# Changing a minibinder against a TonB C-terminal domain-containing protein

The target is a TonB C-terminal domain-containing protein from Bacteroidota.

Target sequence: MKTNFFVIAGMLFFSAFAKAQTHYDYRQDSLQFKMYTRLYIGEKLEVDSLTVKKIFCDFCSEKQMDVLQQEAMRQSMLERYNPKYRKPGEHRLALVVRFSKKDFKNLNEQNE

Starting binder sequence: SKEEKVKEQLKKRFKEAREEGEEISDEEIEKYAEILAKALINVKPEKAEDFLKKQGVRFPETIQYFLKQIIEIAVDSDLRESYIKSLASQ

Here is the predicted structure of the unmutated complex.
């Protein structure tokens, strides 16, 4: 019985991609996006629902906005493990997501 | 003016952030939207950070993310143009 190294490596690759997008300094080569979500935790401490309330991007294409929405959902779901949110009710989350400018602009060029 | 149009749209963005729970007063919204609109419209992209430092502005934590995003946009000529065009046309 051996751990599948390719699965672990694949997970690390996707995690590294996400980590590269969460740099804590602002820089000329990247963008940060402010987002607000609502995480609703039920009585059994399960996620009842998750709503993306606001993403601030006045210049985003539909594709770019879709990617930002998916990232807002992904990061908000990770917060269900945060002890602060381990109680029933509505939790208002404020998020900052970072993309390199190159990766962000290339989202418009990913069409076939 | 284009600067005033951009200022009014930035005020709307800060009010929308306040609706989501950010603590920011009407006075702060007015003040910081004016400063940021000036930086976007009247200051060359490469000088935007220095302009903001010369204003002596201590941005509240609740607005710092908007400041950081706007700086990152303002120093990129293509993104800056798109951002201003989007805001000024609303």
């Amino acid at each position: 019985m051996k751990t599948n190294f390719f699965v672990i490596a694949g997970m690390l690759f996707f995690s590294a991609f996400a980590k590269a997008q969460t740099h804590y300094d602002y820089r000329q080569d990247s963008l940060q996006f402010k987002m607000y979500t609502r995480l609703y935790i039920g009585e059994k401490l399960e996620v009842d629902s998750l709503t993306v309330k606001k993403i601030f991007c006045d210049f985003c294409s539909e594709k770019q906005m879709d990617v930002l929405q998916q990232e807002a959902m992904r990061q908000s779901m990770l917060e269900r493990y945060n002890p602060k949110y381990r109680k029933p009710g509505e939790h208002r989350l404020a998020l900052v997501v970072r993309f390199s400018k190159k990766d962000f602009k290339n989202l418009n060029e990913q069409n076939e | 003016s284009k600067e005033e149009k951009v200022k009014e749209q930035l005020k709307k963005r800060f009010k929308e952030a306040r609706e989501e729970g950010e603590e920011i007063s009407d006075e702060e919204i007015e003040k910081y939207a004016e400063i940021l609109a000036k930086a976007l419209i009247n200051v060359k992209p490469e000088k935007a950070e220095d302009f903001l430092k010369k204003q002596g502005v201590r941005f509240p934590e609740t607005i710092q993310y908007f400041l950081k995003q706007i700086i990152e946009i303002a120093v990129d000529s293509d993104l800056r143009e798109s951002y201003i065009k989007s805001l000024a046309s609303q």

Every structure here, and every verdict on whether a change helps, hurts or preserves binding, is computed rather than measured.

## Y65D

Briefly, what does Y65D do to binding?

It is predicted to improve it. On binder helix 4, Tyr65 rests against target Lys34 and Val96. Asp65 keeps both contacts, forms a salt bridge with that lysine and hydrogen-bonds through its backbone to target Gln32. The new charge pair plausibly outweighs the hydrogen bonds that binder Gln69 and Glu72 give up to that glutamine. This variant becomes the incumbent, the design on which further changes are made.

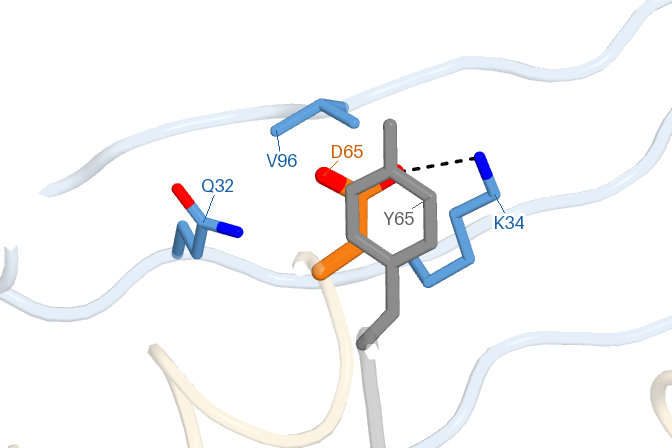
Y65D beside target Gln32, Lys34 and Val96, with the old side chain gray, the new one orange and target residues blue. In every panel, a dashed line is a polar contact in that particular model; the description keeps to bonds found in a majority of the models.

## E20Q + E22Y + D65P + D76V

How would E20Q + E22Y + D65P + D76V alter engagement with the target?

Predicted engagement weakens greatly, and no reliable bound arrangement emerges. Four binder acids disappear: Glu20 pairs with target Arg38, Glu22 and Asp65 with target Lys34, and Asp76 with target Lys101 and Lys105. Losing these salt bridges probably hurts, and proline may disturb helix 4, but the effects cannot be separated.

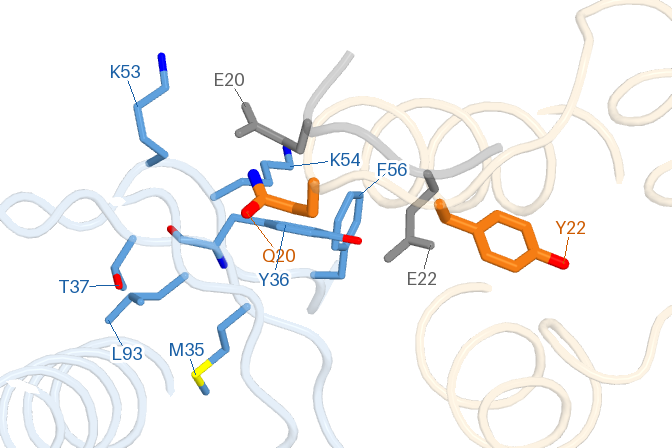
E20Q and E22Y overlaid on the incumbent's pose, near target Tyr36, Lys54 and Phe56.

## I71A + I73P + A74S + Y83F

Is I71A + I73P + A74S + Y83F likely to harm binding?

Yes, severe harm is predicted, with no trustworthy placement. In the incumbent, Ile71 meets target Tyr24 and Tyr26, Ile73 and Tyr83 meet target Phe59, and Ala74 has no steady partner. Proline lacks the backbone hydrogen that a helix needs, so damage to helix 4 is one possible cause.

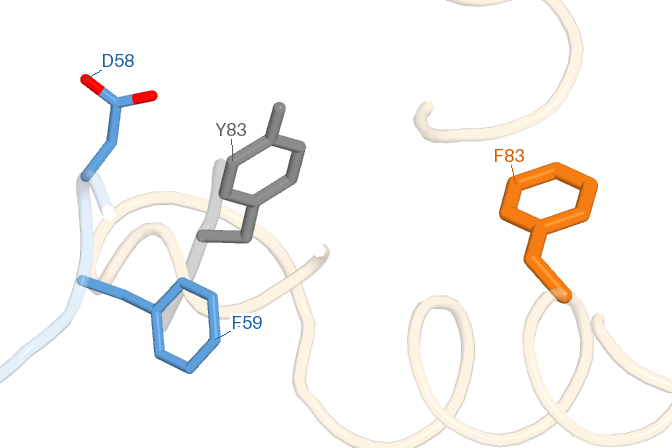
Y83F overlaid on the incumbent's pose, beside target Asp58 and Phe59.

## E20Q + Q64R + F66M

Does the E20Q + Q64R + F66M variant hold the target more tightly?

The prediction says yes. On binder helix 1, Gln20 trades a salt bridge with target Arg38 for a hydrogen bond, stays against target Tyr36 and reaches target Lys54. On helix 4, Met66 keeps phenylalanine's contacts with target Lys34 and Phe56, while position 64 goes from fleeting contact to nothing steady. Binder Leu52 also gains contact with target Tyr24. No single change can be credited, and all three enter the incumbent.

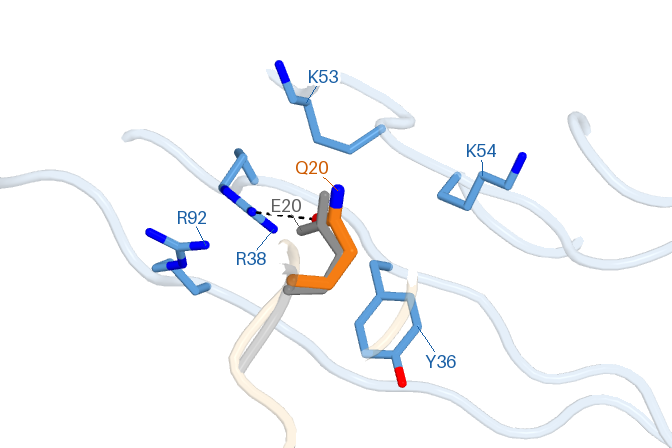
E20Q among target Tyr36, Arg38, Lys54 and Arg92.

## E22K + V57I + D65V

What is the impact of E22K + V57I + D65V on binding strength?

Computed strength falls sharply, leaving no dependable complex. Valine cannot keep binder Asp65's salt bridge to target Lys34. Binder Lys22 replaces a loop glutamate bonded to target Tyr36 and may repel that same lysine. Binder Val57 only grazes target Tyr24, so the altered charges are the likelier cause.

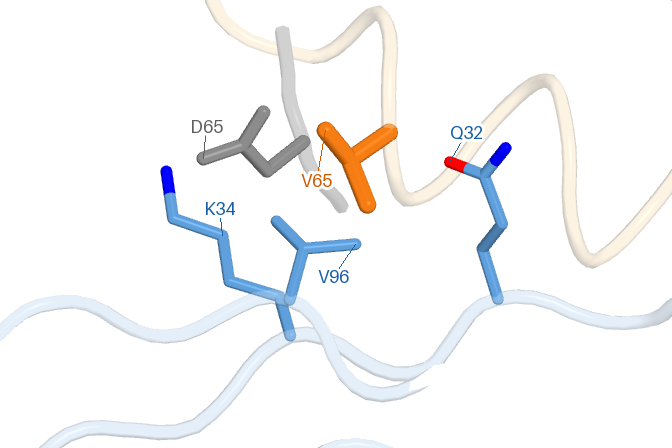
D65V beside target Gln32, Lys34 and Val96.

## R13V + E49V + K53M + V57R

What consequence does R13V + E49V + K53M + V57R have for binding?

Modelled binding becomes much weaker, and the binder's position is uncertain. Valines can replace neither binder Arg13's salt bridge to target Asp58 nor binder Glu49's hydrogen bond to target Tyr26. The other two changes sit beside target Tyr24, so separate patches are altered at once.

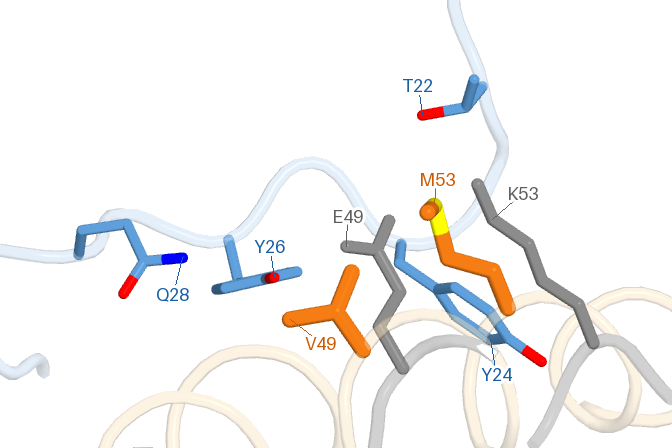
E49V and K53M overlaid on the incumbent's pose, near target Tyr24, Tyr26 and Gln28.

## E49A + E72D + I73M

In short, how does E49A + E72D + I73M affect binding?

It badly impairs predicted binding. On binder helix 4, Glu72 hydrogen-bonds to the backbone of target Arg27 and Gln32 and pairs with target Arg98, whereas the shorter Asp72 hardly reaches the surface. Binder Ala49 gives up a hydrogen bond to target Tyr26. These losses may outweigh binder Met73's added contact with target Leu31, though the methionine could itself contribute to the drop.

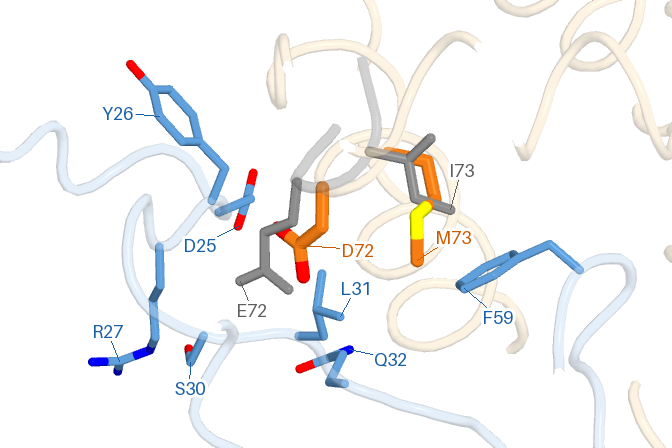
E72D and I73M with target Tyr26, Arg27, Leu31, Gln32 and Phe59.

## E22V + K53V + V57W + I73V

How would engagement respond to E22V + K53V + V57W + I73V?

It is expected to weaken drastically, with no convincing pose. The binder loses Glu22's hydrogen bond to target Tyr36 and shortens the side chain facing target Phe59. Valine and bulky tryptophan may also fit poorly around target Tyr24, although the cause remains open.

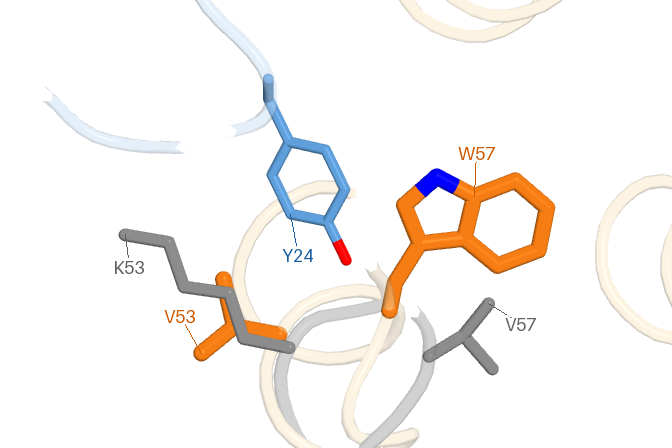
K53V and V57W overlaid on the incumbent's pose, beside target Tyr24.

## E16I + E19L + R64A + L79I

Is E16I + E19L + R64A + L79I likely to be harmful?

Yes, very harmful in the prediction, which cannot place the binder securely. Binder Glu19 and Arg64 make little contact. Suspicion therefore falls on losing binder Glu16's salt bridge with target Lys54, or on reshaping binder Leu79, which lies against target Phe59 and Lys101.

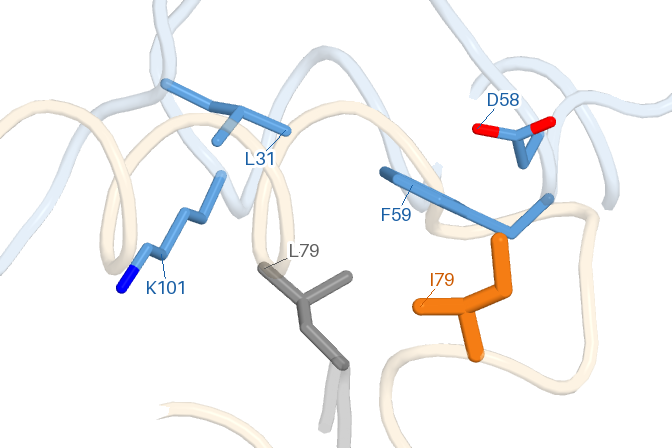
L79I overlaid on the incumbent's pose, near target Leu31, Phe59 and Lys101.

## R13S + K68E + Y83F

Does R13S + K68E + Y83F give a tighter grip?

Seemingly not; the modelled grip loosens considerably. Binder Ser13 offers target Asp58 a hydrogen bond in place of a salt bridge. Binder Glu68 finds target Tyr24 and Gln32 but forfeits lysine's pairing with target Asp25. Binder Phe83 keeps tyrosine's packing partners, so the two lost charge pairs are a reasonable explanation.

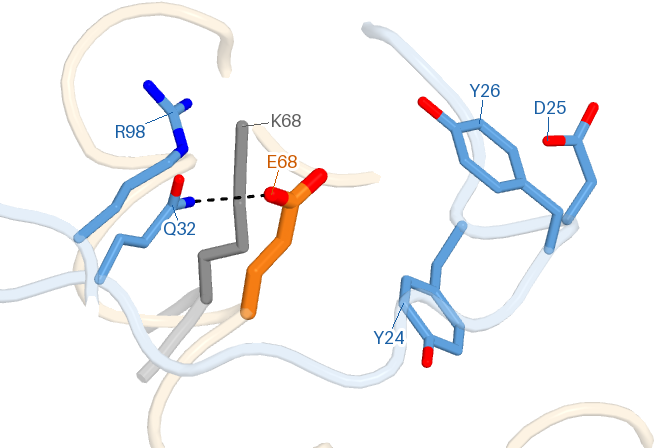
K68E among target Tyr24, Asp25 and Gln32.

## D65W + K68R + I73L + S82W

What impact does D65W + K68R + I73L + S82W have on binding strength?

Predicted strength decreases steeply. Binder Trp65 reaches target Phe56, binder Leu73 adds target Leu31, and binder Trp82 spreads over a patch including target Phe59 and Phe104. However, the salt bridges from binder positions 65 and 68 to target Lys34 and Asp25 vanish. Extra hydrophobic contact apparently does not compensate.

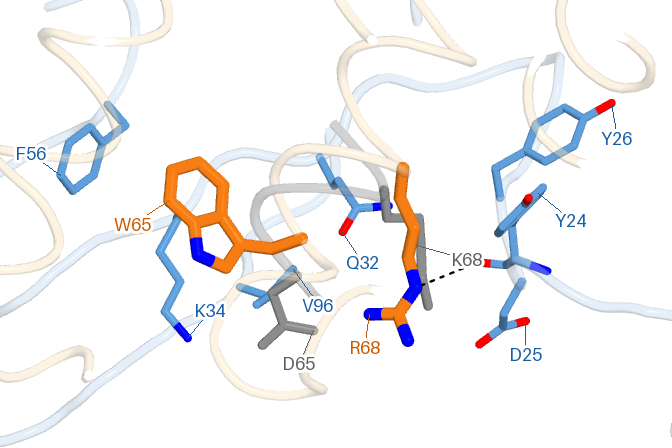
K68R and D65W with target Tyr24, Asp25, Lys34 and Phe56.

## Y83L

What follows for binding from Y83L?

Computed binding becomes weaker. On binder helix 5, leucine touches target Asp58 and Phe59 just as tyrosine does, so its partners alone do not explain the result. A flat ring may cover this patch better, and binder Arg13 also loses its packing against target Asp58.

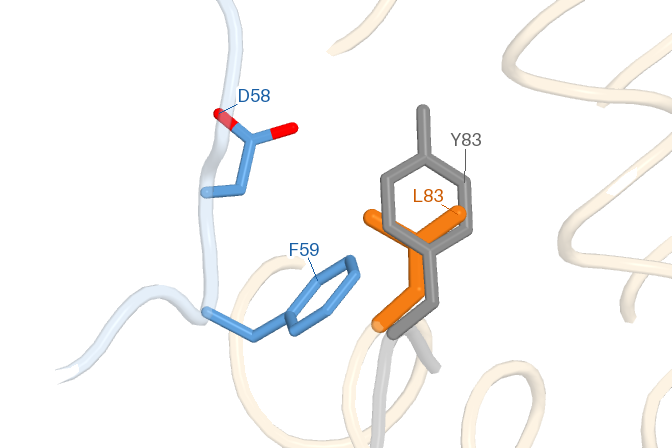
Y83L beside target Asp58 and Phe59.

## I71Y

Briefly, what does I71Y mean for binding?

It is predicted to impair it greatly. Ile71, on binder helix 4, contacts both target Tyr24 and Tyr26, but tyrosine retains only the latter. Other contacts shift as far away as helices 1 and 5, suggesting that the ring fits less well than a compact, branched side chain.

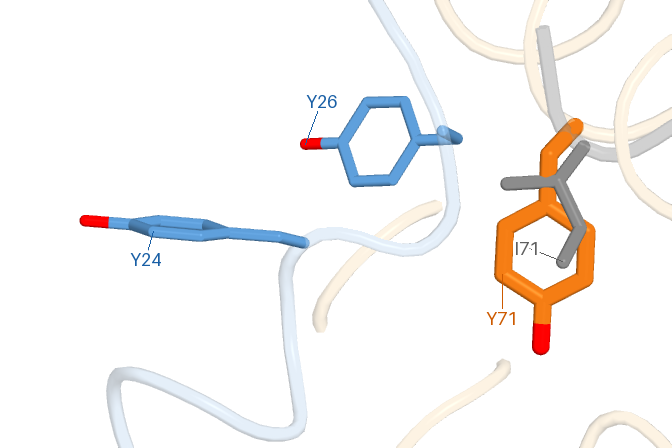
I71Y beside target Tyr24 and Tyr26.

## R13N + A17T + E72D + V75S

How would R13N + A17T + E72D + V75S affect engagement?

Predicted engagement stays about the same. Binder Asn13 swaps the salt bridge with target Asp58 for a hydrogen bond, and binder Asp72 sheds much of glutamate's network. Meanwhile, binder Thr17 adds target Tyr36, and binder Ser75 leaves target Tyr26 to bond with target Lys101. Gains may balance losses, making E72D tolerable in this company. The incumbent stays.

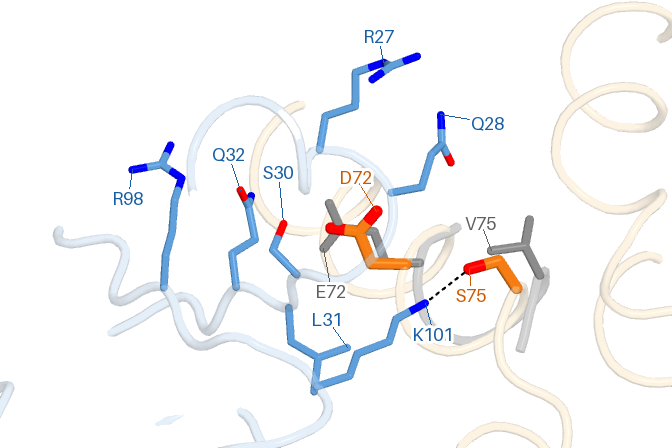
E72D and V75S with target Leu31, Gln32, Arg98 and Lys101.

## L52E

Is L52E likely to damage binding?

Yes, weaker binding is expected. Leu52, on binder helix 3, leans on target Tyr24 and bonds to it through its own backbone. Glutamate contacts target Tyr26 instead, and binder Glu49 loses its hydrogen bond to that residue. A charged group probably suits this aromatic patch less well than leucine.

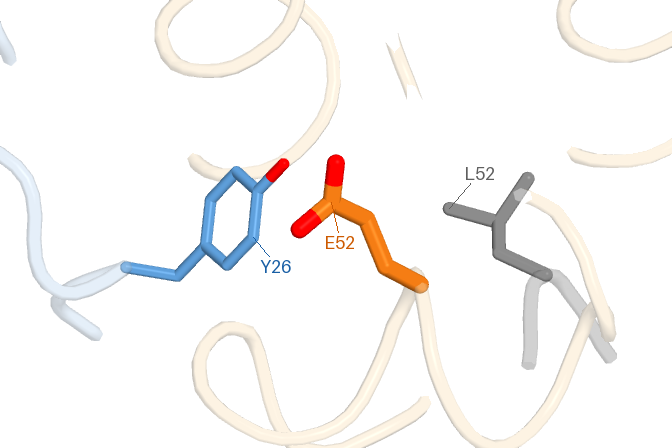
L52E beside target Tyr26, with the old binder overlaid on the new pose.

## Q20F + K54E + K68I + E72Q

Does the Q20F + K54E + K68I + E72Q variant hold on more tightly?

Seemingly yes, as modelled. Binder Phe20 lies against target Tyr36, Arg38, Lys53 and Lys54, whose ring and long cationic side chains can suit an aromatic partner. Binder Ile68 exchanges the salt bridge to target Asp25 for packing against target Tyr26. Binder Gln72 loses the pairing with target Arg98 but keeps bonds to the target backbone at Arg27 and Gln32 and adds one at Ser30. Binder position 54 has no steady contact before or after. The credit belongs to the set, which enters the incumbent.

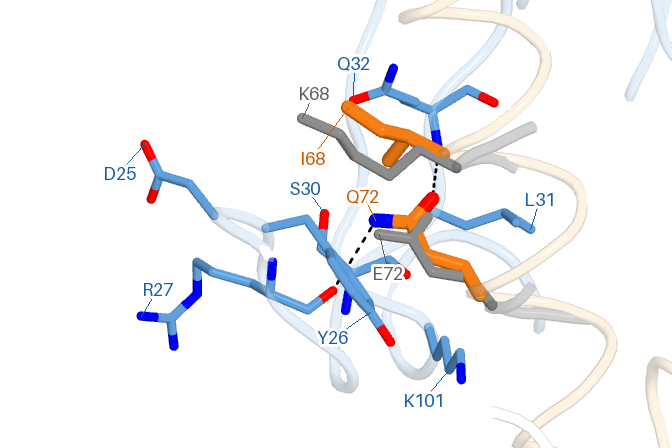
E72Q and K68I with target Asp25, Tyr26, Arg27, Ser30 and Gln32.

## L79F

What is the impact of L79F on binding strength?

Computed strength is essentially unaffected. On binder helix 5, phenylalanine keeps leucine's contacts with target Leu31, Phe59 and Lys101 and adds target Phe104 and Lys105. There seems to be room for a ring but no clear reward, so the incumbent keeps Leu79.

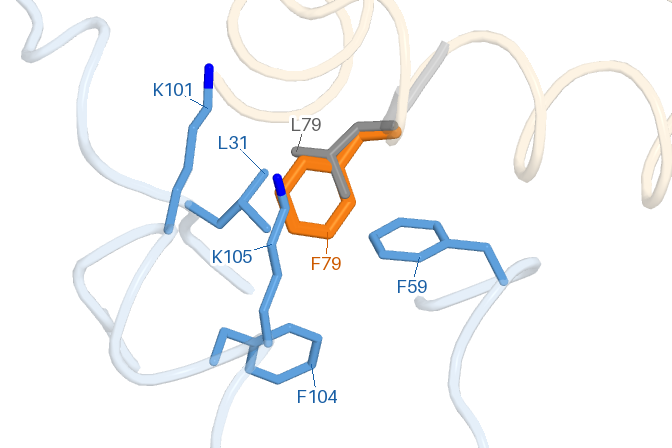
L79F among target Leu31, Phe59, Lys101, Phe104 and Lys105.

## A17F + E22I + D78Q

What consequence does A17F + E22I + D78Q have for binding?

Predicted binding becomes far weaker. Binder Ile22 loses glutamate's salt bridge to target Lys34 and hydrogen bond to target Tyr36. Binder Phe17 and Gln78 make firmer contact with target Phe56 and Lys105, respectively. The lost polar contacts look the likeliest cause, though they are not tested alone.

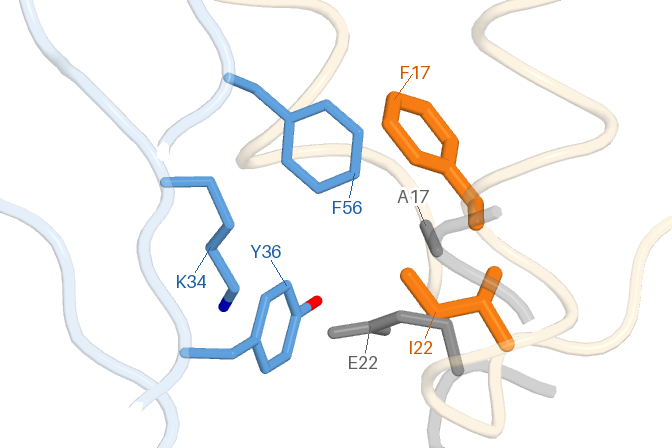
E22I and A17F with target Lys34, Tyr36 and Phe56.

## D76P

In short, what does D76P do to binding?

It severely impairs modelled binding. Asp76, in the binder loop between helices 4 and 5, forms a salt bridge with target Lys101, which proline merely brushes. The binder shifts and loses contacts with target Tyr24 and Tyr26. Both the missing charge and the constrained backbone may contribute.

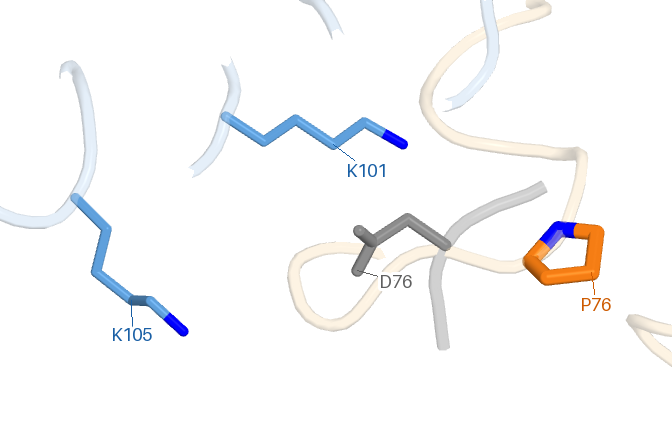
D76P beside target Lys101 and Lys105.

## What this target wants from a binder

The best design carries Q20F's phenylalanine and all other retained changes, amounting to E20F + K54E + Q64R + Y65D + F66M + K68I + E72Q relative to the start. It is predicted to bind far better than the starting binder, with a confidently modelled interface.

Final sequence: SKEEKVKEQLKKRFKEAREFGEEISDEEIEKYAEILAKALINVKPEKAEDFLKEQGVRFPETIRDMLIQIIQIAVDSDLRESYIKSLASQ

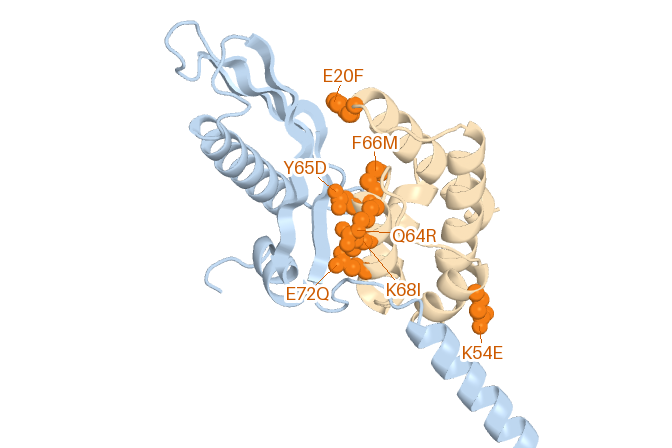
The final complex, with the target pale blue, the binder pale orange and side chains that differ from the start as orange spheres.

The predictions favor acids facing the target's lysines: binder Glu22 and Asp65 at target Lys34, binder Asp76 at target Lys101, and binder Glu16 at target Lys54. Single changes support positions 65 and 76, while the others rest on combined variants. Binder Arg13 supplies the opposite pairing with target Asp58, though asparagine is tolerated in one combination.

They also favor well-fitted nonpolar side chains on the target's aromatic patches. Binder Leu52 and Ile71 suit the patch at target Tyr24 and Tyr26, and binder Met66 meets target Phe56. Binder Ile73, Leu79 and Tyr83 gather around target Phe59, with tyrosine preferred over leucine at 83 and phenylalanine acceptable at 79. As a group, the binder's aromatic Phe20, aliphatic Ile68 and Gln72, which bonds to the target backbone, are favored too.

The predictions argue against proline at binder position 76 and probably within helix 4, glutamate at 52, tyrosine at 71, and stripping the acids that face target Lys34. Added bulk and extra contacts do not by themselves ensure stronger predicted binding.